# A nanobody on the loop and helices of YybR

The binder covered a surface loop of YybR, a putative helix-turn-helix transcriptional regulator, along with the helices on either side and the edge of nearby strands. Structures and outcomes alike came from computational prediction and assessment of the interface, not from measurement.

Target sequence: MTVAETKVKAAREREEACLTPCPIERGMRIIGGKWKGSILWHLQDGPMRFNELTRQLGGASKKMVDQRLKEMEQQGLVSRHVLSTRPIAVAYEITEFGRSSLAVLDQLRAWAEQHQL

Starting nanobody: QVQLQESGGGLVQAGGSLRLSCAASGRDVKIYTSGWFRKAPGKEREFVAAIGLRRGITYYADSVKGRFAFSRDNAKNTVYLQMNSLKPEDTAVYYCVADNLAILSMYREEDFAYWGQGTQVTVSS

Folding the sequences together gives this model.
Amino acid sequence: MTVAETKVKAAREREEACLTPCPIERGMRIIGGKWKGSILWHLQDGPMRFNELTRQLGGASKKMVDQRLKEMEQQGLVSRHVLSTRPIAVAYEITEFGRSSLAVLDQLRAWAEQHQL
Amino acid sequence: QVQLQESGGGLVQAGGSLRLSCAASGRDVKIYTSGWFRKAPGKEREFVAAIGLRRGITYYADSVKGRFAFSRDNAKNTVYLQMNSLKPEDTAVYYCVADNLAILSMYREEDFAYWGQGTQVTVSS
């Protein structure tokens, strides 16, 4: 690879980085919003039935929790397990990717408590 | 497949203490909740206590709260139920239970996939 080809590649890579959202914004698109952090937090205890998870969230409707879980499954934060089909029963489990966010969520919790937010 | 092995039952005088043990064994199944149910003569099985195995959060039936306490030895995959201030009404067969889901509320018999054979606890007056 010539010096000229190396310079063009580096400039293109730098330009592409400038066109992407910053890492904080990319992270907030994944773990931000109502209920997602709480869902991840409660799933740290292990796989949990949908009704158990809804009980732990308090104040959240089943429809809202279901919608968030569908988003989180698509984002790779949780996996869905069918326990039975007649009647339908499902459990959700935090993925390794979802679990990697728990340290960030714990720091956010501590910051919020420290500042009485 | 998970197998639960109970030990520590027996006969004790009222006011006395016993420690029940429950060791879990088996391959390829993680256990996230463990607990105890009991069956007294002429009564339905009832919930006694549960522990969430990830964080060690414990729950107790009102009838045993303050008298019974969980502990565990993670290296041995064993949970313990220390039973203090025992009363004749604590006389029952005690069943160790476990499940491969996290259960943090509303502990019912049908919520637990794995059951031990039971150990008899008899409290004489």

Both chains are numbered sequentially, without an antibody numbering scheme. All swaps were in the binder.

## The target's loop from Gly46 to Arg49

Trial 1 made Y32A/L101Y. In the starting design, Tyr32 of CDR1 lay against target Gly46 and Pro47, and Leu101 of CDR3 against target Pro47, Arg49 and Ala91. Predicted binding was weaker. No reliable pose emerged, so the loss of one ring could not be separated from the addition of another.

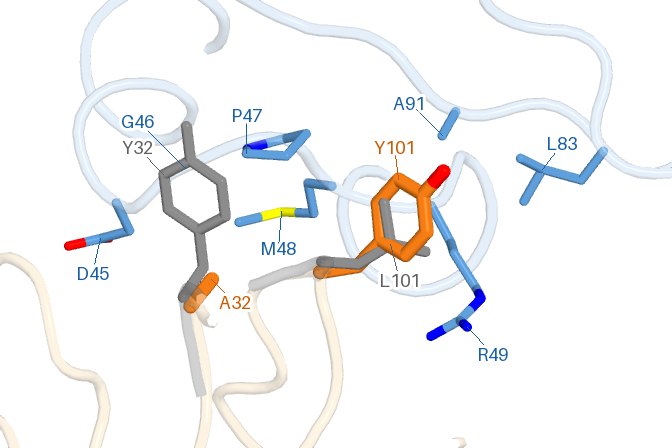
Y32A/L101Y near target Gly46, Pro47, Arg49 and Ala91, with old side chains gray, new ones orange and target residues blue. Only one of the repeated predictions is pictured each time, with dashes for its possible hydrogen bonds; the description keeps to bonds found in a majority of the models.

Trial 2 made G52L/L101F, replacing a CDR2 glycine that had no steady contact and the same leucine beside target Pro47. Predicted binding was much stronger, and this became the current lead. Leu52 packed against target Asp45, while Phe101 kept the leucine's contacts and added target Met48 and Leu83. Binder Arg54 and Arg55 gained hydrogen bonds to target Gln44, and binder Asp99 formed a salt bridge with target Arg49, though binder Met106 left target Arg55. Better filling at either site may have settled the loops.

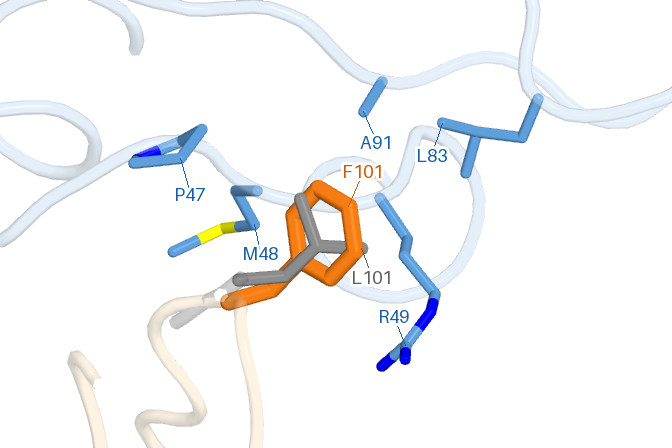
L101F among target Pro47, Met48, Arg49, Leu83 and Ala91.

Trial 3 tested N100D, at a residue that only grazed target Pro47. The swap was predicted to be deleterious. Asp100 made the same faint contact, leaving the loss unexplained.

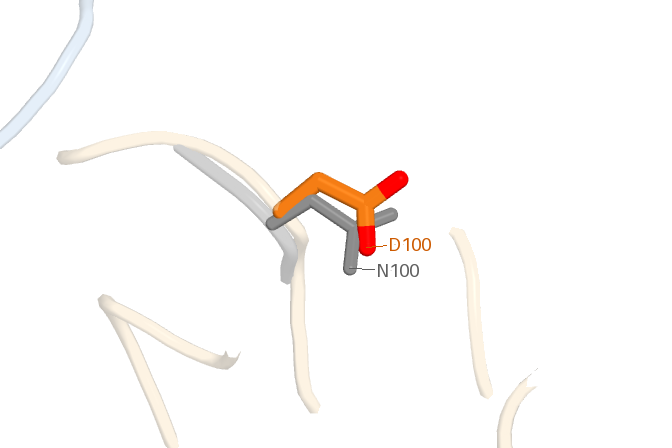
N100D, with no target residue close enough to be drawn.

Trial 4 combined Y32W/S105Q. Tyr32 rested on target Gly46 and Pro47, and Ser105 hydrogen-bonded to target Gln56. The variant was far inferior by the score. Trp32 extended its packing to target Asp45, but binder Ala102 lost that contact. Gln105 merely brushed target Arg55 and Gln56, although the backbone of binder Leu104 now bonded to Gln56. The larger side chains may have disturbed a close fit.

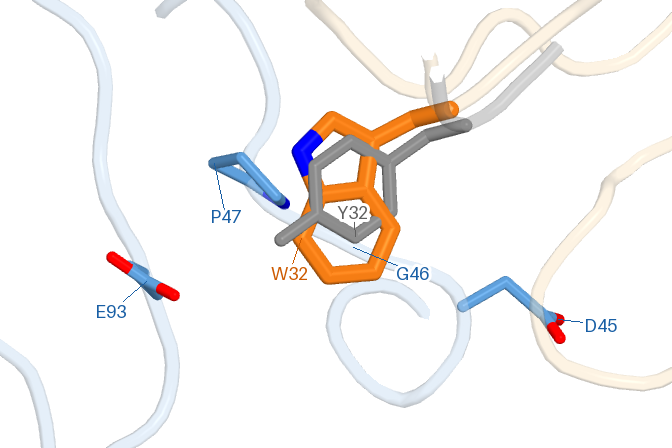
Y32W beside target Asp45, Gly46 and Pro47.

In trial 5 the swaps were L52R/A102Y. Leu52 touched target Asp45, while Ala102 sat against target Asp45 and Gly46 and shared a backbone hydrogen bond with Pro47. Predicted binding was much weaker, and the complex could not be placed with confidence. Arginine might seem a natural partner for aspartate, but there may have been no room for the two bulky replacements.

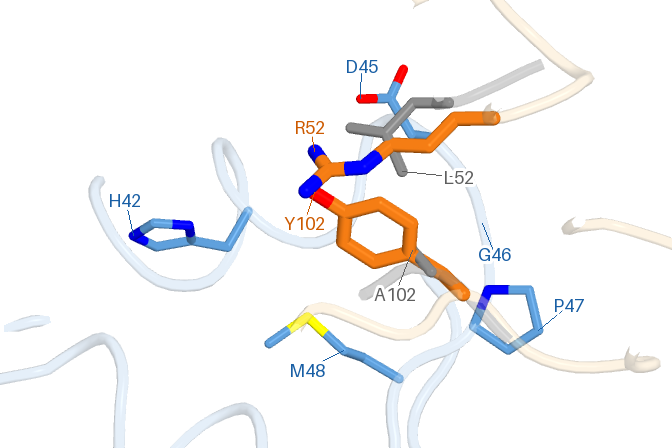
L52R/A102Y near target Asp45, Gly46, Pro47 and Met48.

Trial 6, Y32R/S105Q, again replaced the ring on target Gly46 and Pro47 and the serine bonded to target Gln56. The pair was predicted to weaken binding greatly, and it gave no dependable pose. A flexible, charged arginine probably covers proline less well than a flat ring, but Gln105, shared with trial 4, could also have been responsible.

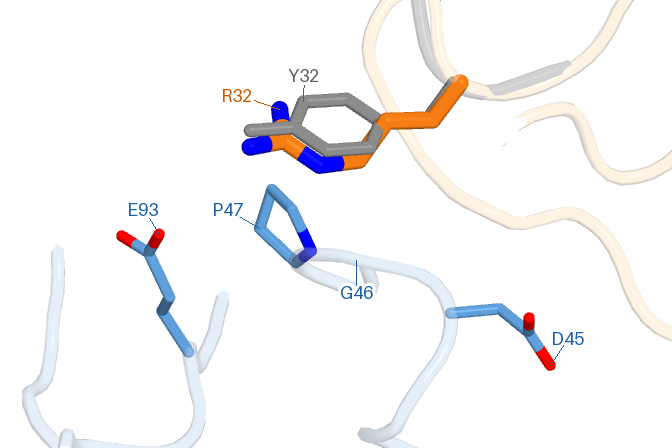
Y32R, laid onto the earlier design's pose, near target Asp45, Gly46 and Pro47.

## CDR3 along the target's helices

Trial 7 made F101L/L104E. Phe101 contacted target Pro47, Met48, Arg49, Leu83 and Ala91. Leu104 packed against target His42, Met48 and Gln56, with its backbone bonded to Glu52. The pair was predicted to be neutral, so the current lead stayed. Glu104 added a hydrogen bond to target His42 but lay near the like-charged Asp45, and Leu101 held only Pro47 and Arg49. Binder Arg55 lost its bond to target Gln44, and binder Asp99 its salt bridge. Gains and losses may have cancelled.

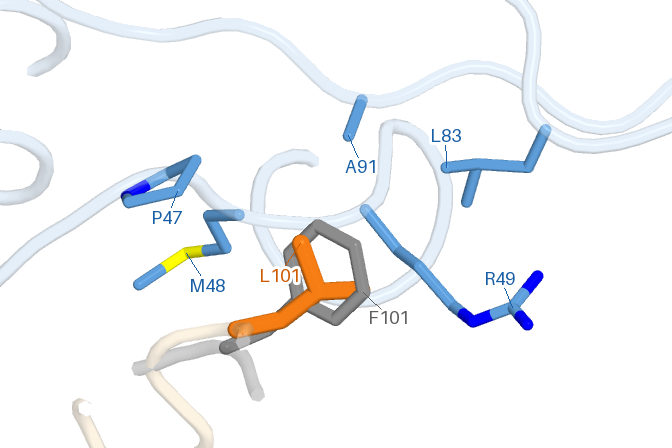
F101L among target Pro47, Met48, Arg49, Leu83 and Ala91.

Trial 8 tested I103M/S105G. Ile103 scarcely reached target Glu52, and Ser105 bonded to target Gln56. The result was inferior by the score. Met103 remained marginal, while the backbones of Gly105 and Leu104 bonded to target Arg55 and Gln56, respectively. These bonds may not have made up for a missing hydroxyl and a more flexible loop.

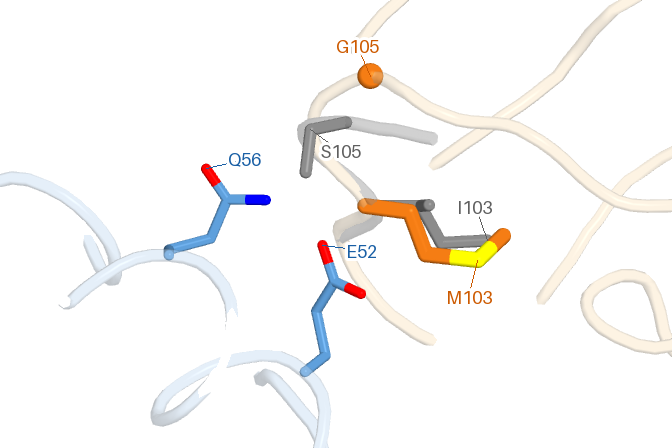
I103M/S105G near target Glu52 and Gln56.

Trial 9, S105L/D111Y, changed that serine along with an aspartate that formed a salt bridge with target Arg55 and lay near target Glu52. Predicted binding was weaker. Leu105 packed against both of those residues and bonded to Glu52 through its backbone. Tyr111 hydrogen-bonded to target Arg55, and binder Arg54 lost its bond to target Gln44. Giving up the salt bridge and serine hydroxyl probably cost more than was gained by packing and reduced charge repulsion.

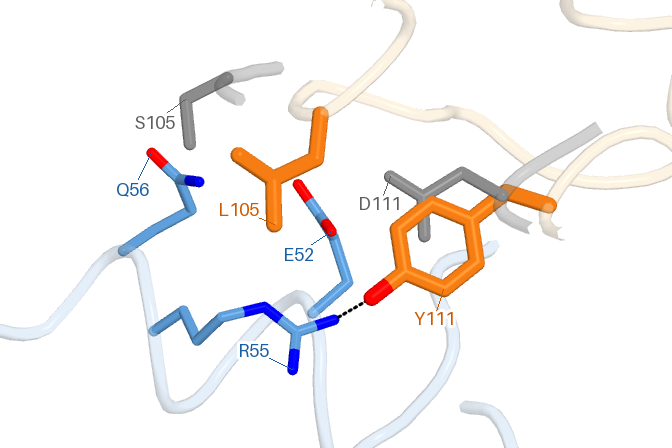
S105L/D111Y facing target Glu52, Arg55 and Gln56.

## Around target Asp45 and His42

Trial 10 made the single swap L52Y, where leucine packed against target Asp45. It was predicted to be strongly deleterious. No trustworthy pose was found, which suggested that the space could take a leucine but not a long, rigid ring.

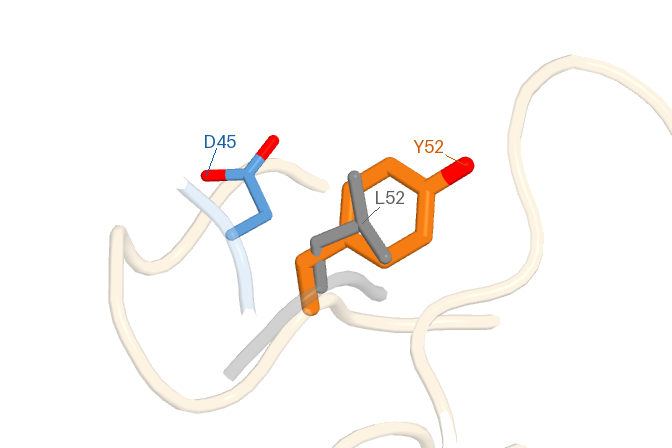
L52Y beside target Asp45.

Trial 11 tested L104E alone, replacing the leucine that lay against target His42, Met48 and Gln56. This was predicted to strengthen binding and became the current lead. Glu104 kept that packing and the backbone bond to target Glu52, and added a hydrogen bond to His42. Its methylenes probably stood in for leucine while its carboxylate found a partner, outweighing repulsion from target Asp45. By comparison, F101L appeared to have offset this gain in trial 7.

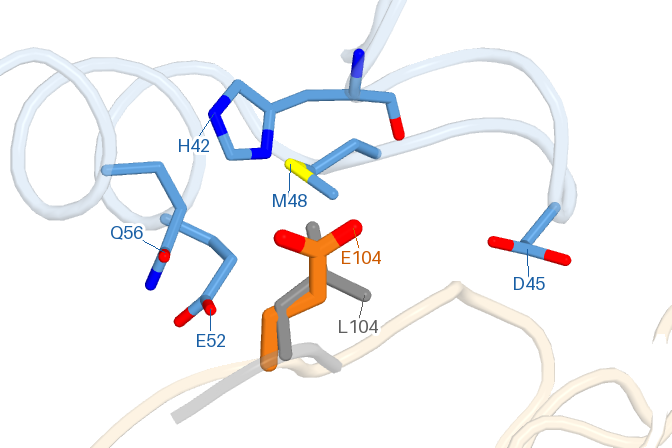
L104E among target His42, Asp45, Met48, Glu52 and Gln56.

## Contacts at target Gly46 and Pro47

Trial 12 made L52R/A102G. Leu52 touched target Asp45, and Ala102 packed on target Gly46 with its backbone bonded to Pro47. Predicted binding was far weaker, with no reliable pose. Arg52 had now lost alongside both a larger and a smaller residue at 102, casting suspicion on it without isolating it.

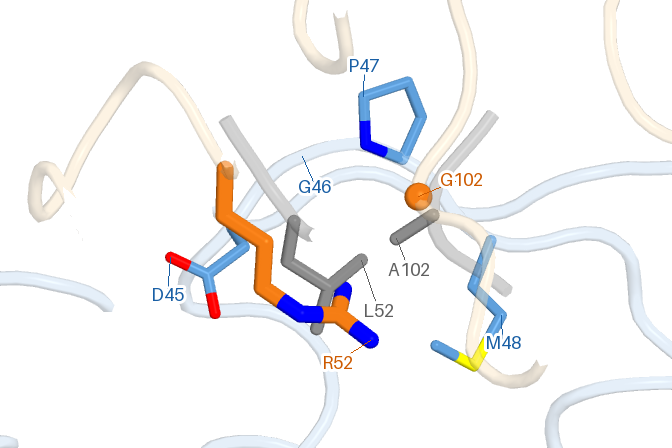
L52R/A102G near target Asp45, Gly46, Pro47 and Met48.

Trial 13, A102K/R108Y, replaced the same alanine and an arginine that sat near the like-charged target Arg55. The design was markedly inferior by the score. Lys102 kept the bond to target Pro47, added packing on Asp45 and Met48, and reached the backbone of His42. Tyr108 made no steady contact. Binder Glu104 lost its packing on target Met48, and binder Arg55 its bond to Gln44, so the long lysine may have displaced its neighbours.

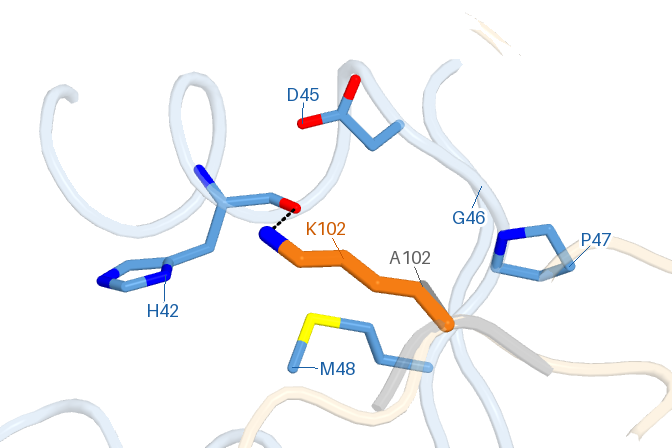
A102K among target His42, Asp45, Gly46, Pro47 and Met48.

Trial 14 paired N100Q/A102I, changing the asparagine that grazed target Pro47 and the alanine on Gly46. The swaps were predicted to weaken binding. Gln100 stayed peripheral. Ile102 kept the backbone bond and packed along target Asp45 to Met48, but binder Phe101 lost Met48. As with lysine, the extra contacts may have reflected crowding.

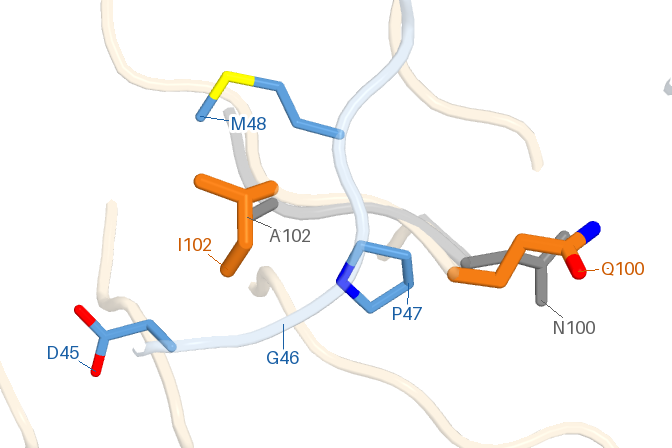
N100Q/A102I beside target Asp45, Gly46, Pro47 and Met48.

Trial 15 made Y32W/I103G, at the ring on target Gly46 and Pro47 and the isoleucine at the fringe of target Glu52. Predicted binding was much weaker, and the pose was uncertain. Tryptophan may have fitted poorly, or glycine may have loosened CDR3.

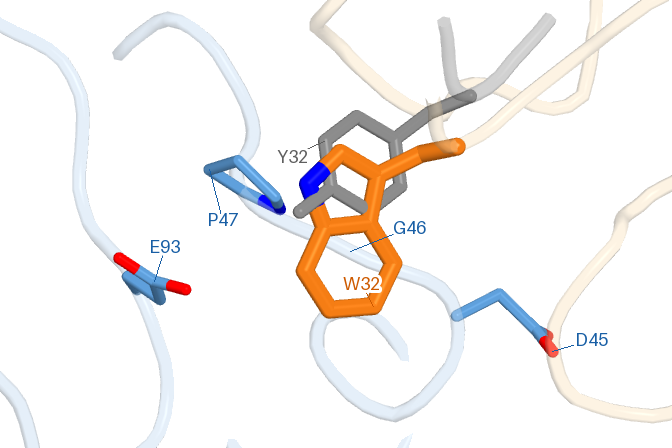
Y32W near target Asp45, Gly46 and Pro47.

## The edges of the interface

Trial 16 tested I57V, at a CDR2 residue that only brushed target Asp45. Predicted binding was essentially unchanged, and the swap was not kept. Val57 made no steady contact, suggesting that the original touch mattered little.

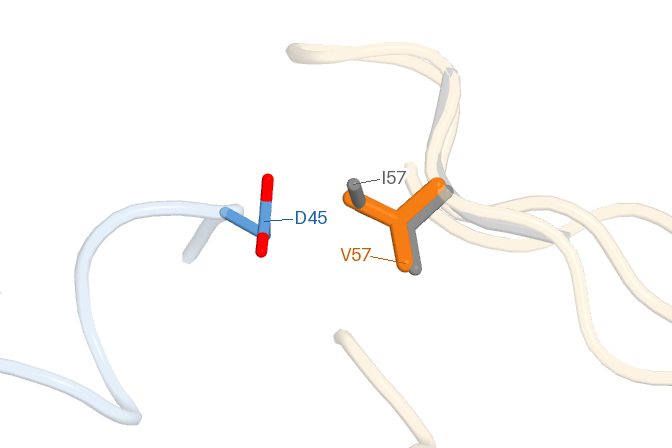
I57V near target Asp45.

Trial 17 combined Y32S/S105V. Tyr32 covered target Gly46 and Pro47, and in the current lead Ser105 hydrogen-bonded to target Glu52, Arg55 and Gln56. The pair was predicted to be highly deleterious. Both replacements made only glancing contacts, and binder Arg55 lost its bond to target Gln44. Serine was probably too small to cover the loop, and valine lacked a hydroxyl for the polar helix face.

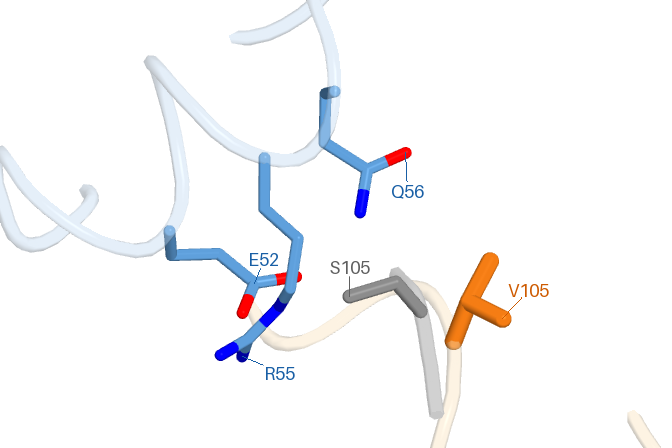
S105V facing target Glu52, Arg55 and Gln56.

Trial 18 made F101L/M106Y. Phe101 spanned target Pro47, Met48, Arg49, Leu83 and Ala91, while Met106 had no steady contact. The variant was superior by the score and became the current lead. Leu101 kept target Pro47, Arg49 and Ala91, and binder Arg108 now packed against target Arg55. This design differed from that of trial 7 only by M106Y, which pointed to the tyrosine. Since Tyr106 made no steady target contact, any benefit was probably indirect, perhaps through the shape of CDR3.

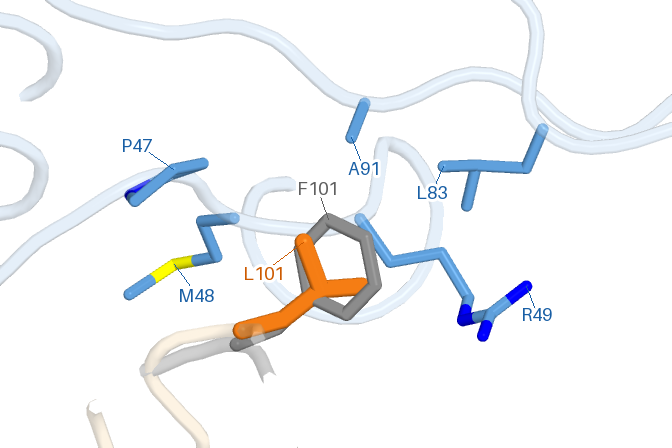
F101L among target Pro47, Met48, Arg49, Leu83 and Ala91.

## The whole interface

The design from trial 18 was the best overall. It carried G52L, L104E and M106Y, with position 101 back at leucine. Its interface was confidently modelled, and its predicted binding was much stronger than at the start.

Final nanobody: QVQLQESGGGLVQAGGSLRLSCAASGRDVKIYTSGWFRKAPGKEREFVAAILLRRGITYYADSVKGRFAFSRDNAKNTVYLQMNSLKPEDTAVYYCVADNLAIESYYREEDFAYWGQGTQVTVSS

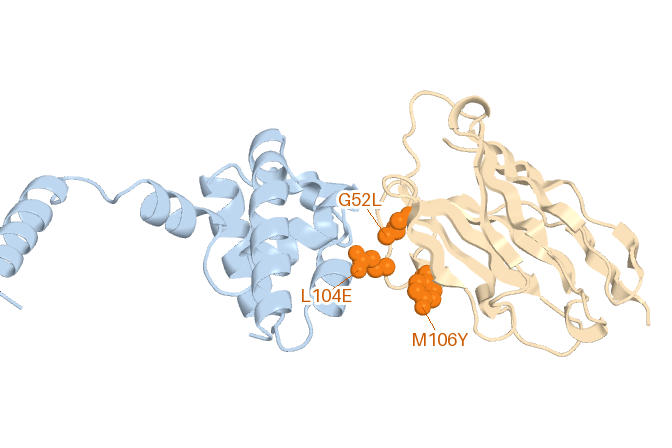
The final complex, with the target pale blue, the binder pale orange and side chains that differ from the start as orange spheres.

On the target's loop, the predictions favored Tyr32 over Gly46 and Pro47, leucine or phenylalanine at 101 against Pro47 and Arg49, and a small Ala102 with its backbone bonded to Pro47. At target Gln44 and Asp45, the favored designs had a medium-sized aliphatic Leu52 and kept binder Arg54 and Arg55, neither of which was varied.

The helices appeared to prefer polar partners: Glu104 for target His42, Ser105 for target Glu52, Arg55 and Gln56, and Asp111 for target Arg55. Tyr106 was favored despite having no steady contact.

The predictions argued against tyrosine or arginine at 52, aspartate at 100, and replacing Tyr32, Ala102 or Ser105. Those three were only ever changed in pairs with other swaps, so their individual roles remained inferences.